Redesigning a minibinder for an Acidilobus DUF371 protein

The target is the DUF371 domain-containing protein from Acidilobus.

Target sequence: MSELASRWFHFRAKGHVNVTARHRTTIEITKEETLTPRGDCIIGVSSEASASSLPDWLRDELRNPNNAVLVVLCSSGLCDAVIGHGDPRITASNNMKIIIRKSDYVEGSTIMVRSNKAAADLNRELISRLAHGDDLHVYITYLPLITSNSHKNNI

Starting binder sequence: MKKLLIVIDLKNRDVFNMPIDEDATEEEIVKIIVERLGIDADDVNNYVAVMMPDEDGLVLYRVKKSKR

All structures here are computed, and each effect reflects a prediction model's assessment of the interface, not a measurement.

The first mutant puts histidine in place of Leu58 and glutamine in place of Arg62, both in the binder's C-terminal loop. Leu58 lies against the target's Trp8, Val72 and Tyr139, while Arg62 touches target Leu4 and pairs backbones with Ser2. It ranks far worse than the starting design, which remains the baseline. The model cannot place it reliably. A polar ring may suit that greasy patch poorly, but either edit could be responsible.

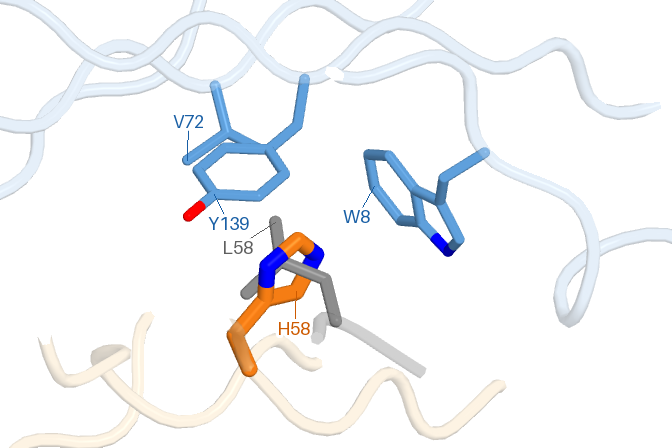
Histidine in place of Leu58 near target Trp8, Val72 and Tyr139, with the old side chain gray, the new one orange and the target blue. These views use one predicted model apiece and draw its polar contacts as dashes; the text counts only contacts that most of the models share.

Next come lysine in place of Arg13, on the second strand, and glutamate in place of Lys64, near the C-terminus. Arg13 hydrogen-bonds to the target's His85, Arg114 and Asn116, and Lys64 touches its Ser2. The ranking is about the same, and neither edit is kept. Lys13 retains only the backbone bond to Asn116, while Glu64 gains a bond to Ser2. These changes may offset each other or matter little.

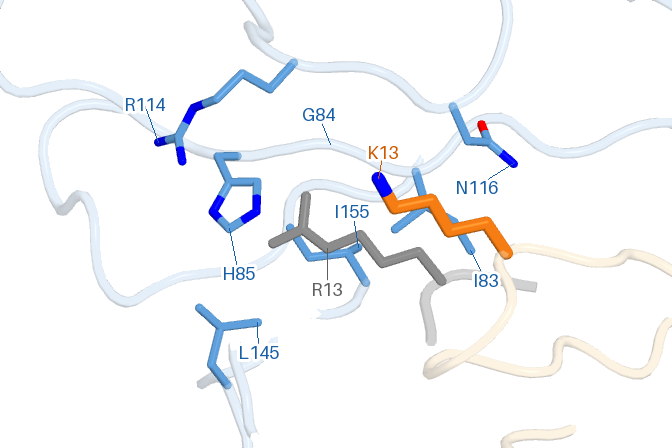
Lysine in place of Arg13, with target His85, Arg114 and Asn116.

Further along that strand, lysine goes in place of Asn17, which only grazes target Cys79. This mutant underperforms in silico. Its binding position is too uncertain for contacts to explain why.

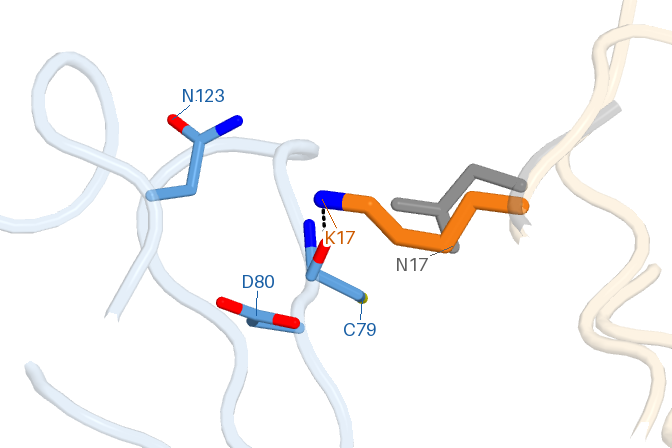
Lysine in place of Asn17, with target Cys79, Asp80 and Asn123.

On the first strand, a mutant combines leucine in place of Ile6 with phenylalanine in place of Ile8. The old residues touch the target's Ala81 and Leu70, respectively. The modelled interface improves, and this becomes the baseline. Leu6 now reaches target Val72 as well, and Phe8 spans Leu70, Ala81 and Ile83. Together they probably cover the nonpolar face of the target's strands more fully.

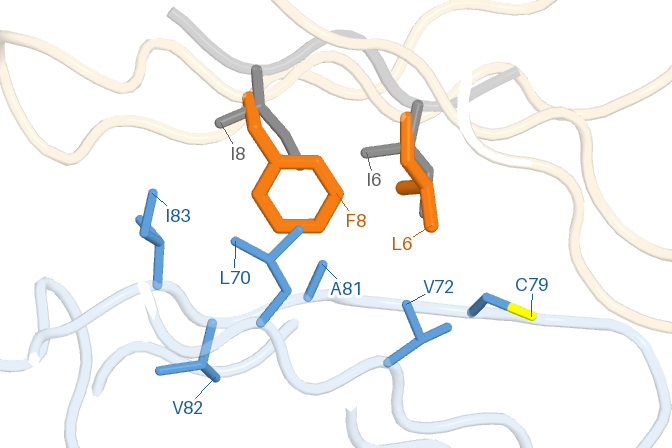
Phenylalanine in place of Ile8 and leucine in place of Ile6, with target Leu70, Val72, Ala81 and Ile83.

Back in the C-terminal loop, alanine goes in place of Leu60, which sits among target Leu4, Ser6, Leu70 and Leu143 and pairs backbones with that Leu4. Predicted binding is much weaker. The backbone pairing survives, but the side-chain contacts vanish, suggesting that a methyl group leaves this hydrophobic site underfilled.

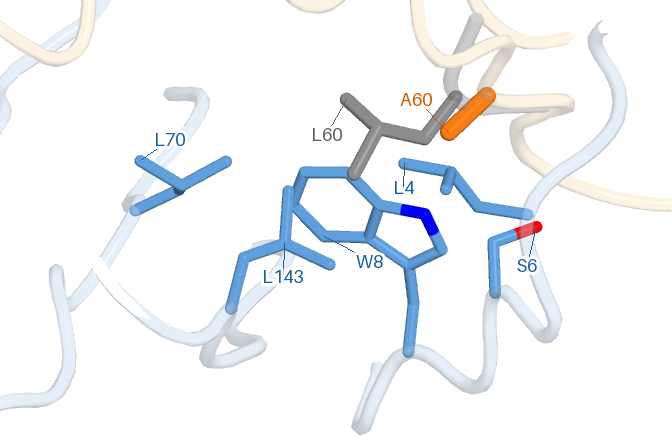
Alanine in place of Leu60, with target Leu4, Ser6, Leu70 and Leu143.

The third strand receives phenylalanine in place of Val50, a neighbor of target Trp8. The mutant ranks worse. Although the ring adds a contact with target Leu70, the binder's Leu10, Val15 and Ile29 each lose one. The extra bulk may disturb how the rest of the binder seats.

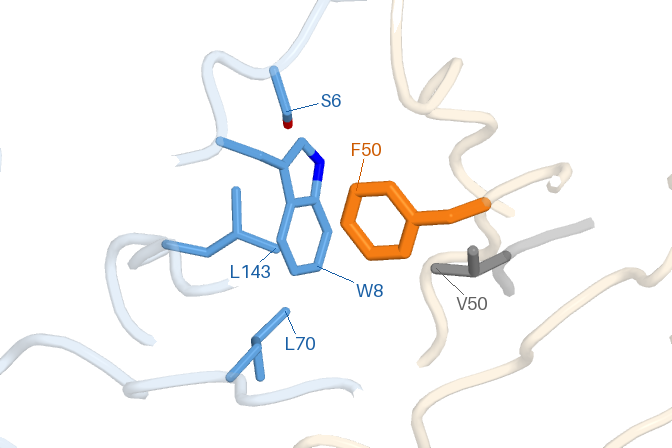
Phenylalanine in place of Val50, with target Trp8 and Leu70.

Another mutant has alanine in place of Val15, on the second strand, and methionine in place of Glu26, on the helix. Val15 covers target Ala81, Val82 and Ile83, and Glu26 rests against Met1. By the model, it is less likely to bind. Ala15 reaches only Ala81, and Met26 hardly meets Met1, so thinner packing at either site could be the cause.

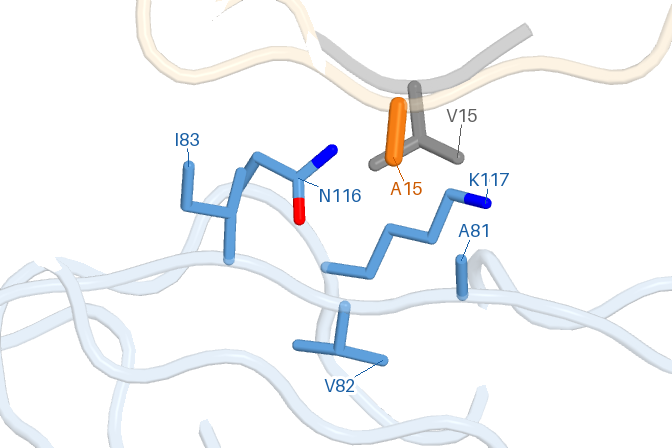
Alanine in place of Val15, with target Ala81, Val82 and Ile83.

One helical turn along, glutamine goes in place of Val30, which also touches target Met1. This outperforms the baseline in silico and is carried forward. Gln30 keeps the contact and hydrogen-bonds to the Met1 backbone, though binder Val15 and Leu60 lose some packing. A longer, polar side chain may better suit the target's exposed N-terminus.

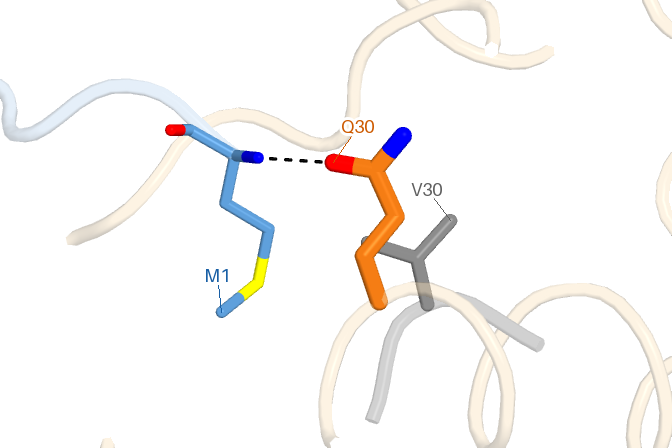
Glutamine in place of Val30, with target Met1.

The next edit is glutamine in place of the binder's Leu4, on the first strand against target Cys79. Predicted binding is stronger, giving a new baseline. Gln4 still lies against Cys79 and now bonds to its backbone, while binder Val15 regains target Val82 and Ile83. The amide probably satisfies a backbone group that leucine cannot.

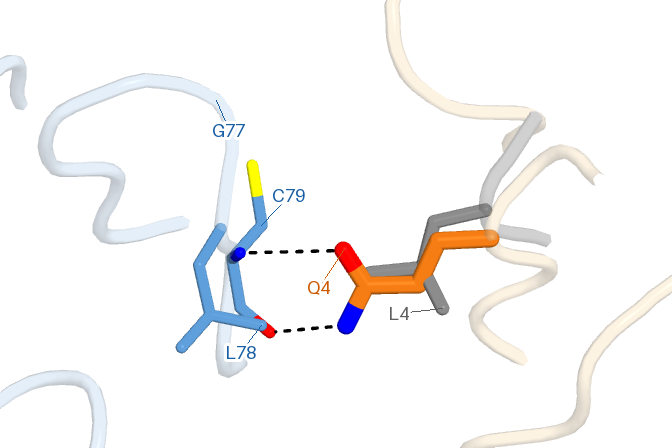
Glutamine in place of binder Leu4, with target Gly77, Leu78 and Cys79.

Lysine in place of Asn17 is tried again on this baseline, where the asparagine still just brushes target Cys79. The modelled interface deteriorates. Lys17 bonds to the Cys79 backbone, and the binder gains some packing elsewhere while Val15 loses target Val82. These contacts do not clearly explain the result, but lysine has now fallen short in both backgrounds.

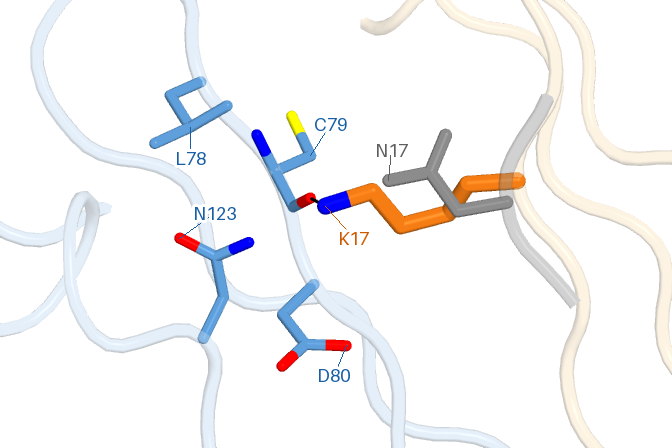
Lysine in place of Asn17, with target Leu78, Cys79 and Asp80.

Then come histidine in place of Gln4, the partner of the target's Cys79 backbone, and arginine in place of Lys64, which touches target Met1 and Ser2. The pair ranks far worse. Neither new residue holds a persistent contact. A rigid imidazole may be unable to reproduce the glutamine's bond, although the arginine could also contribute.

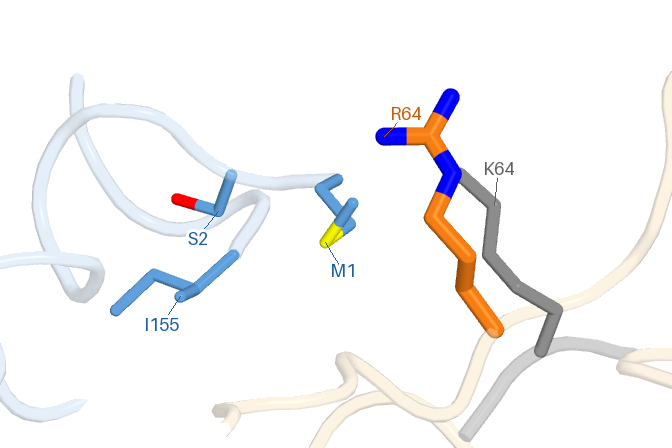
Arginine in place of Lys64, with target Met1, Ser2 and Ile155.

The following mutant has threonine in place of Phe8, which spans target Leu70, Ala81 and Ile83, and glutamate in place of Val59, a loop residue against target Glu3. It underperforms by a wide margin in silico. The binder shifts, Thr8 keeps only Ile83, Glu59 makes no lasting contact, and Gln4 loses target Cys79. Lost hydrophobic bulk and repulsion from Glu3 are both plausible causes.

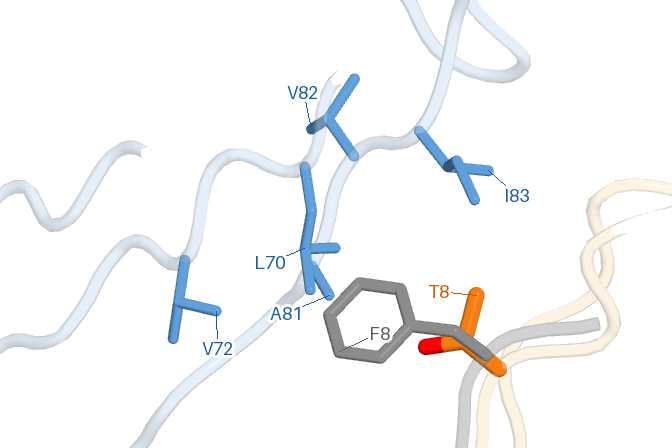
Threonine in place of Phe8, with target Leu70, Ala81 and Ile83.

Three edits arrive together: isoleucine in place of Met52 on the third strand, and, in the C-terminal loop, arginine in place of Tyr61 and glutamate in place of Lys64. Met52 touches target Val72 and Cys79, Tyr61 runs along Met1, Ser2 and Glu3, and Lys64 meets Met1 and Ser2. The model rates this mutant more likely to bind, and it becomes the baseline. Ile52 keeps Cys79, both loop residues touch Met1 and Ser2, and Glu64 bonds to Ser2. That bond, or a positive charge near Glu3, may help. No edit is isolated, however, and Glu64 brought no net gain when paired earlier with Lys13.

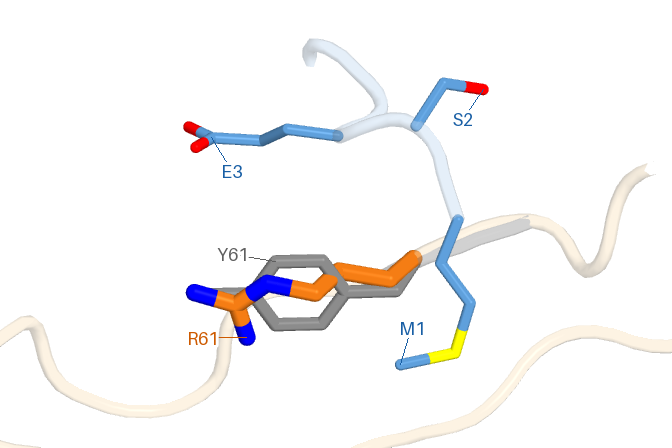
Arginine in place of Tyr61, with target Met1, Ser2 and Glu3.

Isoleucine is then tried in place of Leu60, which now contacts target Leu4, Trp8, Leu70 and Leu143. Predicted binding is essentially unchanged, and leucine stays. Ile60 keeps the backbone pairing and trades target Leu70 for Ser6. Taken with the alanine result, this suggests that nonpolar volume matters more here than exact branching.

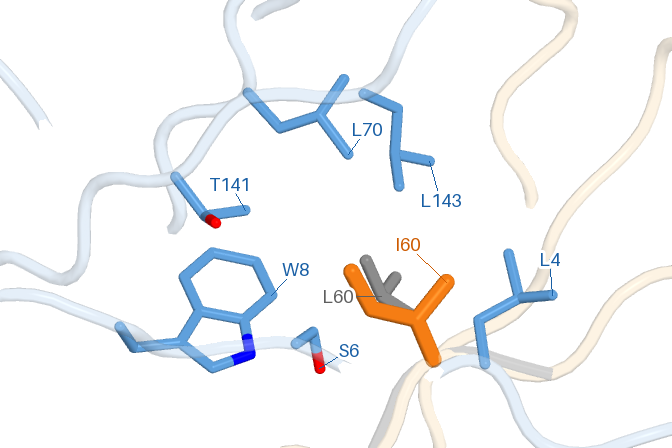
Isoleucine in place of Leu60, with target Leu4, Ser6, Trp8, Leu70 and Leu143.

With valine in place of Ile52, which lies against target Cys79, the mutant ranks about level and is not adopted. Val52 makes the same contact, so the extra carbon seems dispensable. Binder Arg61 also forms a salt bridge with target Glu3, without evident net benefit.

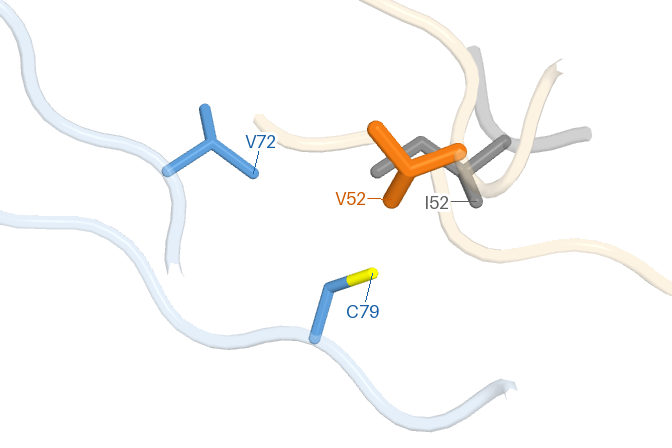
Valine in place of Ile52, with target Val72 and Cys79.

Next are phenylalanine in place of Leu6 and glutamine in place of Phe8 on the first strand, with valine in place of Leu58 in the loop. Leu6 touches target Val72, Phe8 covers Leu70, Ala81 and Ile83, and Leu58 meets Trp8, Val72 and Tyr139. The modelled interface deteriorates sharply, and no dependable arrangement emerges. Crowding at position 6, polarity at 8 or shorter reach at 58 could each spoil the hydrophobic fit.

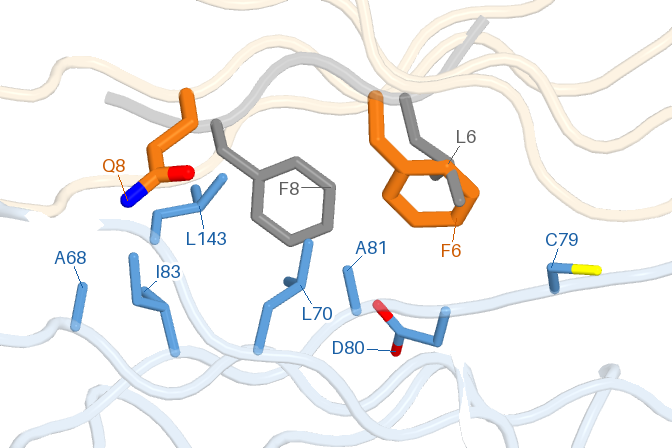
Glutamine in place of Phe8 and phenylalanine in place of Leu6, with target Leu70, Ala81 and Ile83.

Another mutant carries histidine in place of Asp14, isoleucine in place of Val48 and lysine in place of Leu60. Asp14, on the second strand, skims target Ile83 and Asn116. Val48, on the third, touches target Leu143, as does Leu60 in its hydrophobic site. The model finds binding far less likely and cannot settle on a placement. Burying a charge at position 60 is the natural suspect, but the other edits are not cleared.

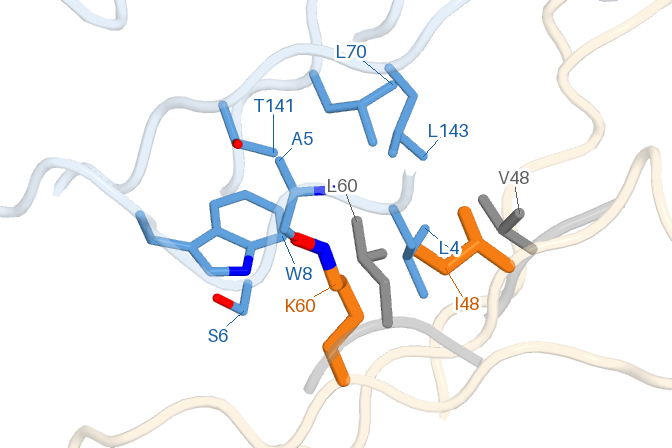
Lysine in place of Leu60 and isoleucine in place of Val48, with target Leu4, Trp8, Leu70 and Leu143.

Glutamate goes in place of Arg61, the loop residue against target Met1 and Ser2. Predicted binding is much weaker, and the complex is no longer well defined. Since tyrosine and arginine are both accommodated here, the likely trouble is a negative charge close to target Glu3.

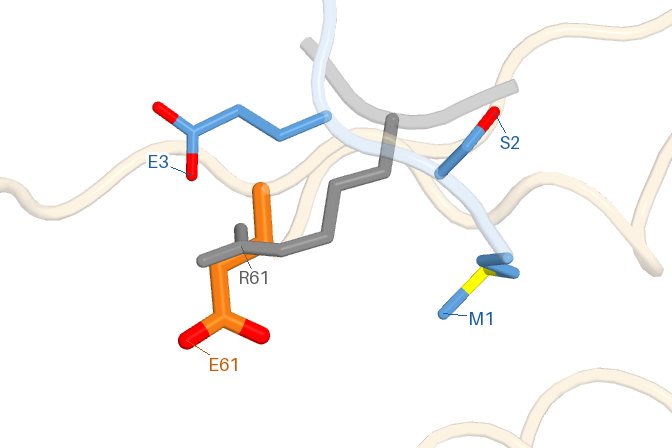
Glutamate in place of Arg61, laid onto the earlier design's pose, with target Met1, Ser2 and Glu3.

On the helix, arginine goes in place of Gln30, which touches target Met1 and bonds to its backbone. The two perform about equally in silico, and glutamine stays. Arg30 keeps the contact without the bond, so the gain over valine may owe more to length or polarity than to that particular hydrogen bond.

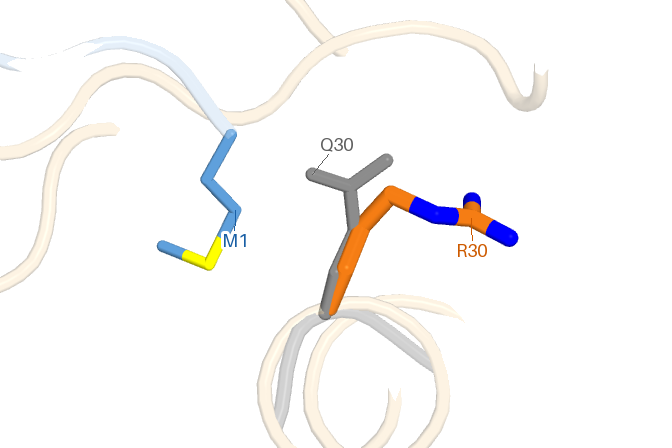
Arginine in place of Gln30, with target Met1.

The best design overall carries Gln4, Leu6, Phe8, Gln30, Ile52, Arg61 and Glu64 as its changes. It ranks far better than the start, and its interface is predicted with confidence.

Final binder sequence: MKKQLLVFDLKNRDVFNMPIDEDATEEEIQKIIVERLGIDADDVNNYVAVMIPDEDGLVLRRVEKSKR

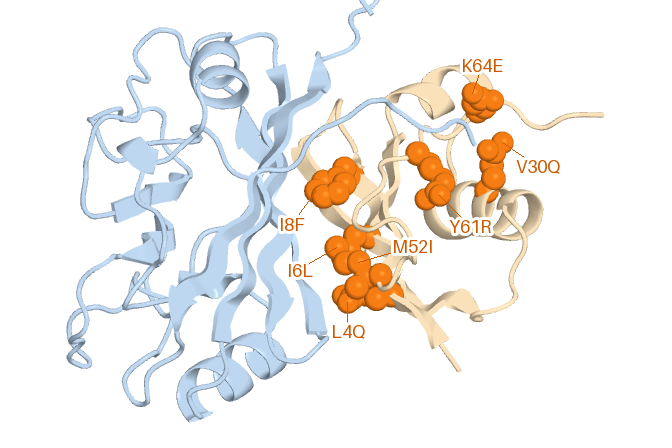
The final complex, with the target pale blue, the binder pale orange and side chains that differ from the start as orange spheres.

For this target, the predictions favor a well-filled hydrophobic center with polar residues at its edges. The clearest need is leucine or isoleucine at binder position 60, against target Leu4, Trp8 and Leu143. Leu6 and Phe8 together suit the target's Leu70, Val72, Ala81 and Ile83. Val15 and Leu58 look worth keeping, though they were changed only alongside other residues, and either isoleucine or valine serves at 52. At the edges, the model prefers glutamine at 4 for the target's Cys79 backbone and glutamine or arginine at 30 beside its Met1. Binder residues 60 and 62 pair backbones with the target's N-terminal segment, with Arg61 and Glu64 fitting alongside.

The predictions argue against alanine at 60, phenylalanine at 50, lysine at 17 and glutamate at 61. Less certainly, because the evidence comes from combined edits, they also disfavor histidine at 4, glutamate at 59, and polar or charged side chains at 8, 58 and 60.